The binder covers a strand-rich surface of the target, where greasy side chains alternate with bare glycine stretches and a charged loop lies at one edge. The target is an adhesin from Burkholderiaceae, possibly one domain of it; adhesins help bacteria attach to surfaces. Every structure and every binding outcome described here comes from a prediction model, not from an experiment.

Target sequence: MGSGTNATAIGTNATASAPNSVALGAGSIAGEANTVSVGSAGNERRLTNVAAGVNPTDGVNVSQLNAVQGSVNNVARKAYAGVAGATALTMIPEVDLGKTIAIGVGGASYQGYGAVAIGFTARLTNNVKIKGGVSSSSAGHVVGGGISYQW

The starting binder has 92 residues: SLAEKMEKLMKLAVEKVENENSSFKVEVDGPLTPEDAKEIFKSQMKVLIENTGLPFSEETVRAYAEVFAEVFGDEFEEKVEELIEFVKELQN

In its modelled complex, the binder's strand (Phe24 to Val28) pairs backbone to backbone with the target's Thr100 to Val105. Helix 1 and helix 2 cover the target's Ile103, Val105 and Ile118, and helix 3 covers Phe120, Val134 and Val143. Binder Lys25 faces the target's acidic Asp96. Each variant below is compared with the parent, the best design so far.

The first variant combines V14A and E20P, at helix 1 and the loop after it, with A63L on helix 3. It is inferior to the parent by the score, so the parent stays. In the parent, Val14 packs against the target's Val105, Val116 and Ile118, Glu20 shares a backbone hydrogen bond with Ala108, and Ala63 touches Val143. The variant has no reliable modelled pose, so its new contacts cannot be read. Alanine's smaller side chain may leave the greasy patch under position 14 poorly filled.

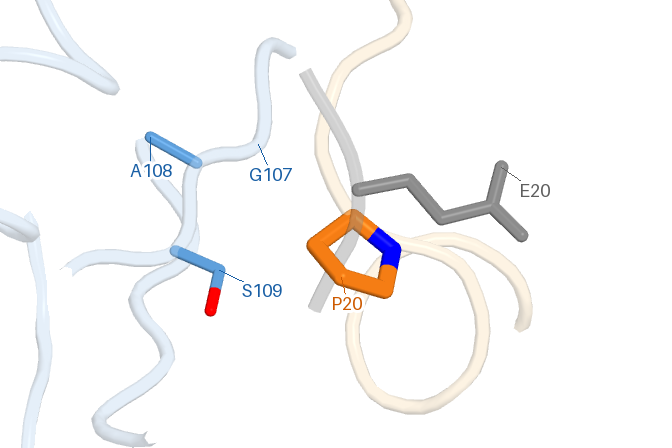
E20P on the binder, with the old side chain in gray, the new one in orange, and the target's Gly107, Ala108 and Ser109 in blue. Only one of the repeated predictions is pictured each time, with dashes for its possible hydrogen bonds; the text goes by what most predictions agree on, which may be fewer bonds.

Next come D29Y in the loop after the strand, P55Q in the loop before helix 3, and E70R on helix 3. Predicted binding is greatly reduced, and the parent is kept. Asp29 sits near the target's Gly98, Lys99 and Thr100, the backbone of Pro55 hydrogen-bonds to His141, and Glu70 lies close to Ile130. The model gives no dependable view of the replacements. One plausible cost is the loss of Asp29's negative charge near the positive Lys99.

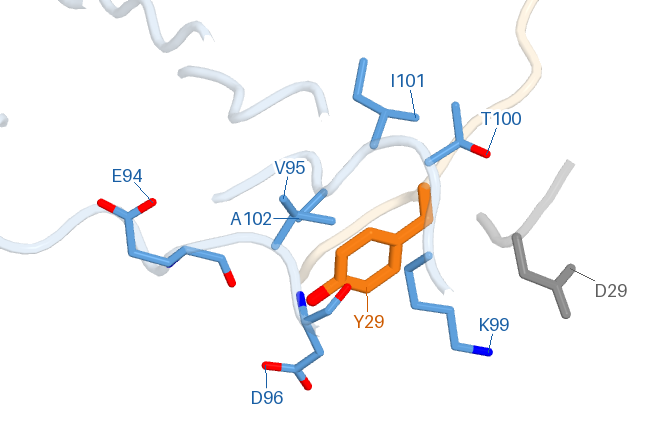
D29Y, laid onto the earlier design's pose, near the target's Asp96, Lys99 and Thr100.

K25E on the binder's strand, T52I at helix 2 and V67T on helix 3 make up another variant. It scores far below the parent and is dropped. Lys25 packs on the target's Pro93, its side chain hydrogen-bonds to the backbone of Glu94, and it forms a salt bridge with Asp96. Thr52 touches Ser136, and Val67 touches Phe120. Again the variant's own contacts are uncertain, but glutamate would probably set a negative charge against Asp96 where a positive one was.

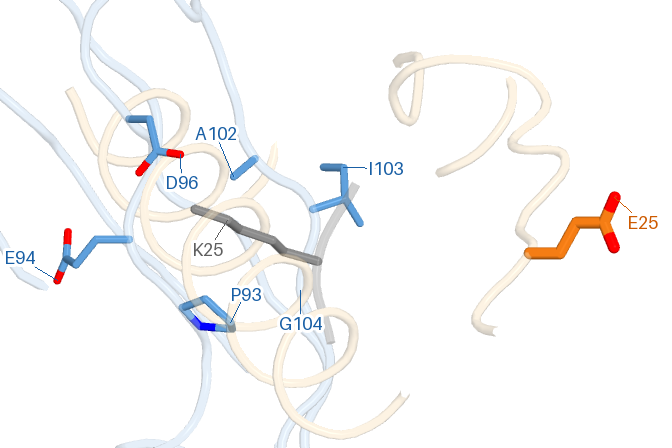
K25E, laid onto the earlier design's pose, near the target's Pro93, Glu94 and Asp96.

V14A returns here with two new partners, S22K in the loop after helix 1 and F24G at the start of the strand. The modelled interaction gets much weaker, and the parent stands. Ser22 and Phe24 hold the target's Gly107 and Val105 through backbone hydrogen bonds, while Val14 supplies greasy contact nearby. No trustworthy pose shows what replaces them. The lost bulk at position 14 may again matter, though the three mutations cannot be separated.

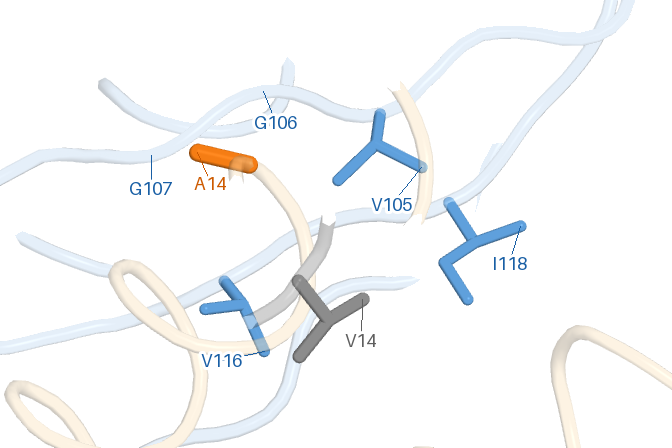
V14A, laid onto the earlier design's pose, near the target's Val105, Val116 and Ile118.

The following variant carries M10Y on helix 1, N21Q in the loop after it, and K25V on the strand. It is predicted to weaken binding severely, so nothing is carried forward. Met10 packs on the target's Ile103, Val105 and Ile118, the side chain of Asn21 hydrogen-bonds to the backbone of Ser109, and Lys25 pairs with Asp96. The new arrangement is unresolved. Valine has no charge to offer Asp96, which probably contributes to the loss.

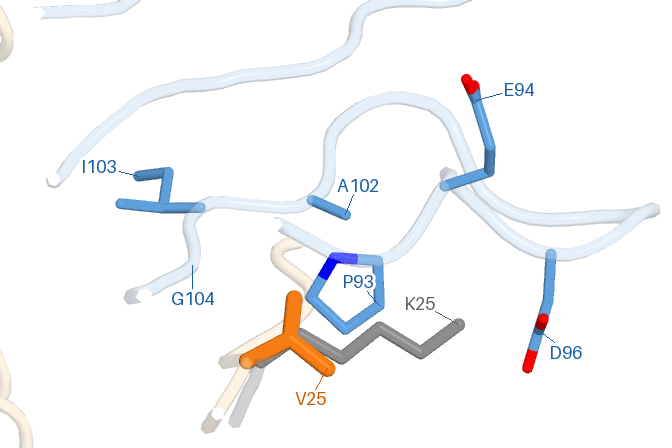
K25V near the target's Pro93, Glu94 and Asp96.

E27Y on the strand is joined by E70Y and V71F on helix 3. By the score this variant is far inferior, and the parent remains. Glu27's side chain hydrogen-bonds to the backbone of the target's Asp96 and packs on Lys99 and Ala102, even though its charge matches that of Asp96. Val71 packs on Phe120, Ala122 and Ile130. The replacements have no firm modelled position; the larger phenylalanine at 71 may simply be too big for its place.

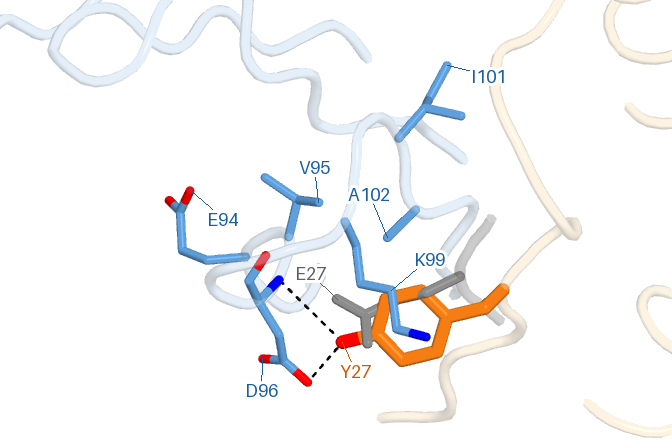
E27Y near the target's Asp96, Lys99 and Ala102.

Now the parent takes E20G in the loop after helix 1, F56I in the loop before helix 3, and V67N on helix 3. Predicted binding is improved, and all three mutations are carried forward. Gly20 no longer forms the backbone hydrogen bond to the target's Ala108. Ile56 keeps Phe56's contact with His141 but loses the one with Val134. Asn67 still packs on Phe120, adds Gly132, and its side chain hydrogen-bonds to the backbone of Gly144. That polar bond, which valine could not make, is a likely contributor, but the gain belongs to the set.

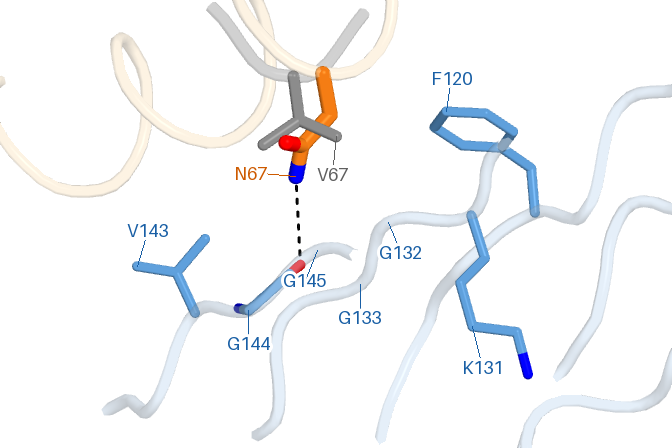
V67N near the target's Phe120, Gly132 and Gly144.

On this new parent, F24G alters the strand, I40L helix 2 and F68W helix 3. The variant scores far below the parent and is set aside. Phe24 pairs with the target's Val105 through its backbone, Ile40 packs on Ile103, and Phe68 packs on Phe120. With no settled pose for the variant, these contacts do not explain the size of the drop: glycine keeps a backbone, and the other two swaps stay hydrophobic.

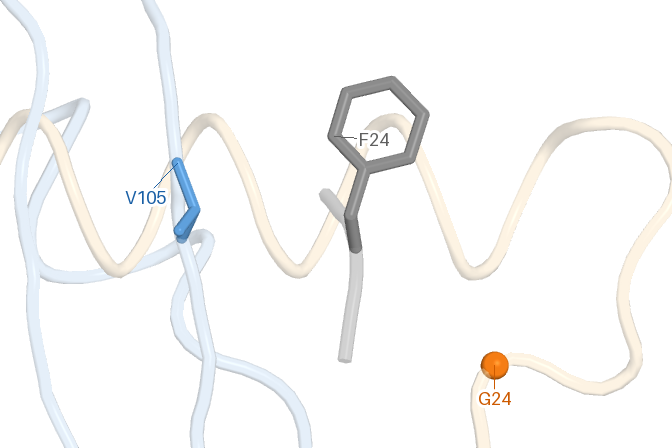
F24G, laid onto the earlier design's pose, near the target's Val105.

S23F and K25M change the binder's edge beside the target's loop, and T60S changes helix 3. Predicted binding is much reduced; the parent is unchanged. Ser23 packs on the target's Met91 and its side chain hydrogen-bonds to that residue's backbone. Thr60 touches Val134 and Val143. Lys25 keeps its salt bridge to Asp96 in the parent, and methionine, though similar in length, carries no charge to replace it. How the variant actually sits is unclear.

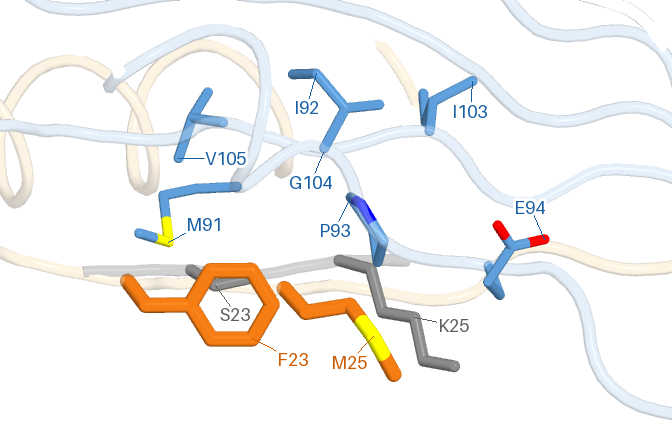
K25M and S23F near the target's Met91, Pro93 and Glu94.

Another variant brings E27R on the strand, L32E in the loop after it, and L48N on helix 2. It is predicted to weaken binding greatly, and the parent holds. Leu32 packs on the target's Ile101, while Leu48 packs on Ile118, Val134 and Ser136. The new contacts cannot be judged, but a charged side chain at 32 and a polar one at 48 are likely poor company for these greasy residues.

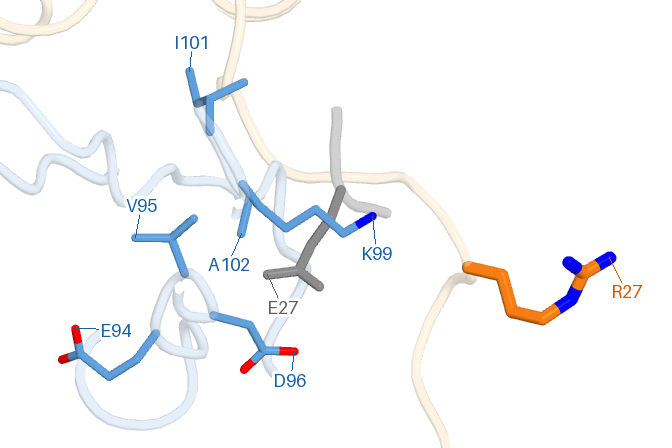
E27R, laid onto the earlier design's pose, near the target's Asp96, Lys99 and Ala102.

G20E and N67V restore two residues of the starting design, and L54G is new, in the loop before helix 3. The modelled interaction becomes far weaker, so Gly20, Leu54 and Asn67 all stay. Gly20 and Leu54 only lie close to the target, near Ala108 and Ser137 respectively. Asn67 does more, and valine's nonpolar side chain cannot replace its hydrogen bond to the backbone of Gly144. The rest of the variant's interface is not defined.

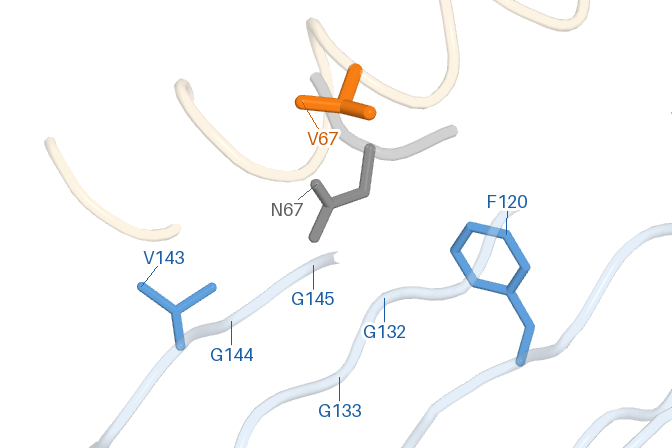
N67V, laid onto the earlier design's pose, near the target's Phe120, Gly132 and Gly144.

N21H in the loop after helix 1 is tested alongside A63G and V71A on helix 3. This variant is far inferior by the score, and the parent persists. In the parent, Asn21 packs on the target's Met91, Ala63 on Val143, and Val71 on Phe120, Ala122 and Ile130. The model does not place the replacements convincingly. Both helix 3 mutations shrink a side chain, which may thin the packing there.

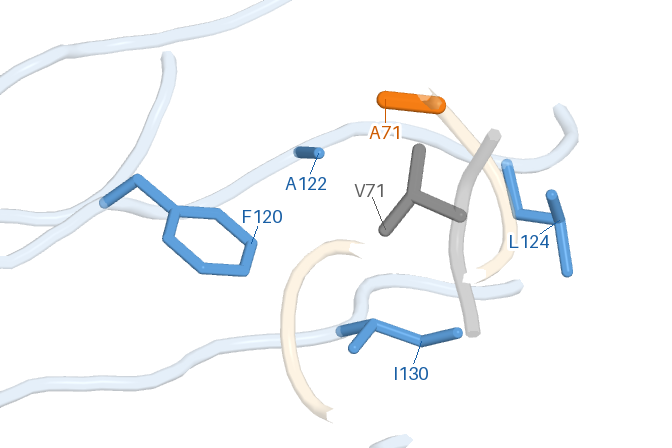
V71A, laid onto the earlier design's pose, near the target's Phe120, Ala122 and Ile130.

V17A on helix 1, K25R on the strand and L32Y in the following loop form the next variant. Predicted binding falls sharply, and none of the three is kept. Here some new contacts are visible. Arg25 retains the salt bridge to the target's Asp96 and the side-chain hydrogen bond to the backbone of Glu94, but loses Pro93. Ala17 has no steady contact where Val17 met Gly107 and Gly114, probably because it is smaller, and Tyr32 only comes near Ile101. Ser23 also lets go of Met91.

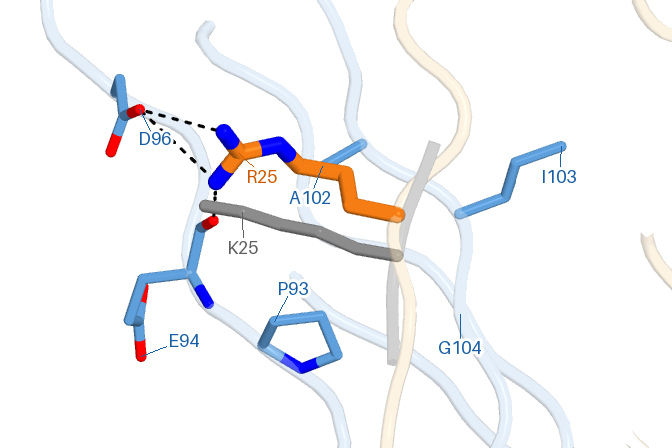
K25R near the target's Pro93, Glu94 and Asp96.

L9M on helix 1, Q44F on helix 2 and N67H on helix 3 are introduced together. The variant scores far below the parent, which is retained. Leu9 merely lies near the target's Val105. Gln44 packs on Ile103 and Ile118, and its side chain hydrogen-bonds to the backbone of Gly119; phenylalanine's cannot, a probable loss. What histidine does at position 67 is not visible with any confidence.

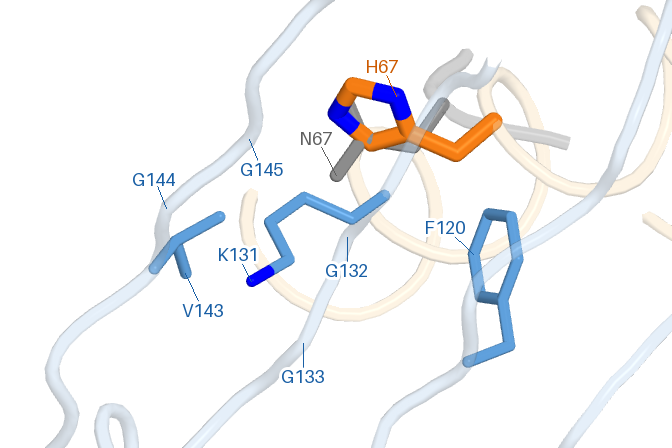
N67H near the target's Phe120, Gly132 and Gly144.

N67H appears again, this time with M6E on helix 1 and T60I on helix 3. Binding is predicted to be much weaker, and the parent is kept. Met6 packs on the target's Ile103, and Thr60 on Val134 and Val143. The variant's pose is too uncertain to interpret, but glutamate's charge is likely unwelcome against Ile103. With two partners each time, histidine's own effect stays unknown.

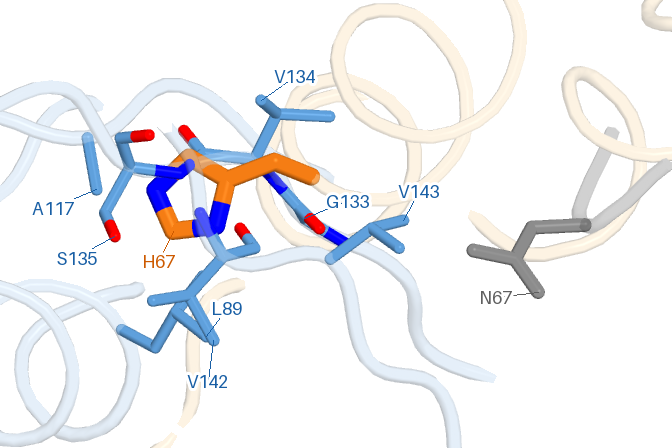
N67H, laid onto the earlier design's pose, near the target's Gly133, Val134 and Val143.

S22A sits in the loop after helix 1, E27P on the strand and A63I on helix 3. The outcome is a large loss by the score, so the parent goes on as before. Ser22 meets the target's Gly107 through its backbone, and Ala63 packs on Val143. Glu27's side chain hydrogen-bonds to the backbone of Asp96, which proline's nonpolar ring cannot do; that may be part of the cost. No clear replacement contacts emerge.

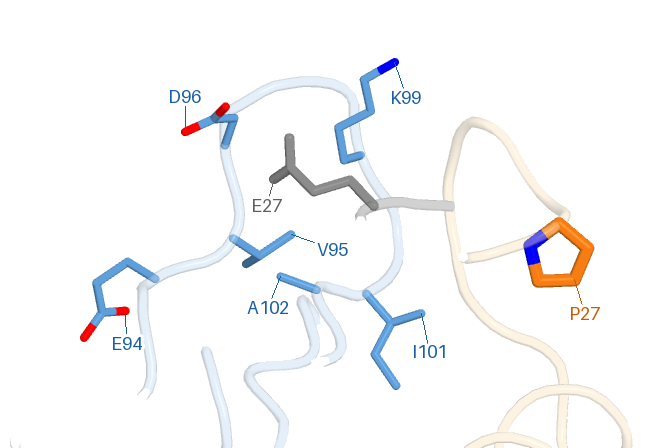
E27P, laid onto the earlier design's pose, near the target's Asp96, Lys99 and Ala102.

V28F at the end of the strand, G30E in the loop beyond it and F68W on helix 3 are combined in one variant. It is superior to the parent by the score, and all three mutations are carried forward. Phe28 keeps the backbone pairing with the target's Thr100 and Ile101 and the packing on Ile101. Glu30 loses the backbone hydrogen bond to Thr100, though neighboring Pro31 now packs there. Trp68 holds Phe120 and adds Ile101, perhaps because its aromatic side chain is larger. The three effects cannot be separated.

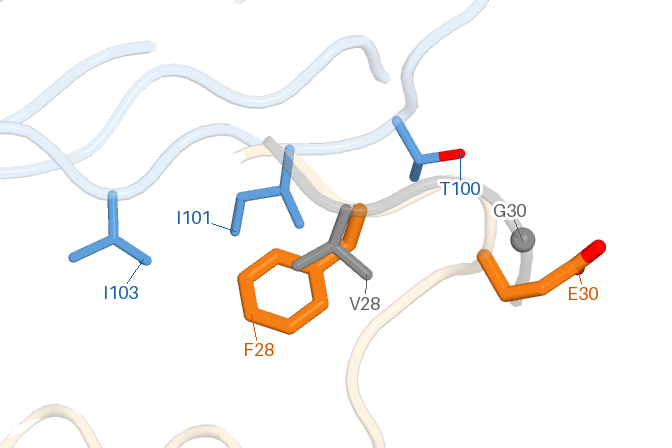
V28F and G30E near the target's Thr100, Ile101 and Ile103.

This is the best design overall, predicted to bind far better than the starting one. It differs by E20G, V28F, G30E, F56I, V67N and F68W: SLAEKMEKLMKLAVEKVENGNSSFKVEFDEPLTPEDAKEIFKSQMKVLIENTGLPISEETVRAYAENWAEVFGDEFEEKVEELIEFVKELQN

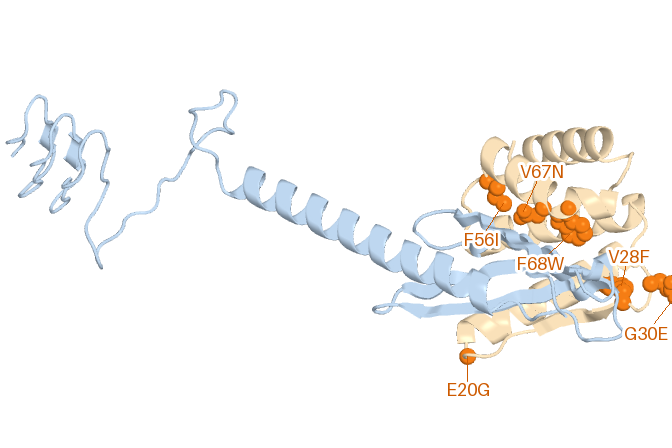
The whole final complex, with the target in pale blue, the binder in pale orange, and the side chains that differ from the start as orange spheres.

The predictions favor a binder that meets this target in three ways. First, a strand, residues 24 to 28, pairs with the target's Thr100 to Val105. Beside it, position 25 favors lysine: glutamate, valine, methionine and even arginine all appear in losing variants, so a positive charge facing Asp96 seems useful but not sufficient. Glutamate at 27 is also favored over tyrosine, arginine or proline, despite its like charge near Asp96.

Second, helices 1 and 2 present hydrophobic side chains to the target's Ile103, Val105, Val116 and Ile118. Met6, Val14, Ile40 and Leu48 serve here, with Gln44 adding a polar hold on Gly119. Shrinking Val14, or placing charge or polarity at 6 or 48, is best avoided.

Third, helix 3 favors asparagine at 67, which reaches the backbone of Gly144, and a large aromatic at 68, against Ile101 and Phe120. Tryptophan at 68 also occurs in a losing variant, so its value depends on its partners or is masked by them. Small alanine at 63 and mid-sized valine at 71 outlast both larger and smaller substitutes. Because the mutations were always combined, each of these preferences is a lead to test singly, not a settled rule.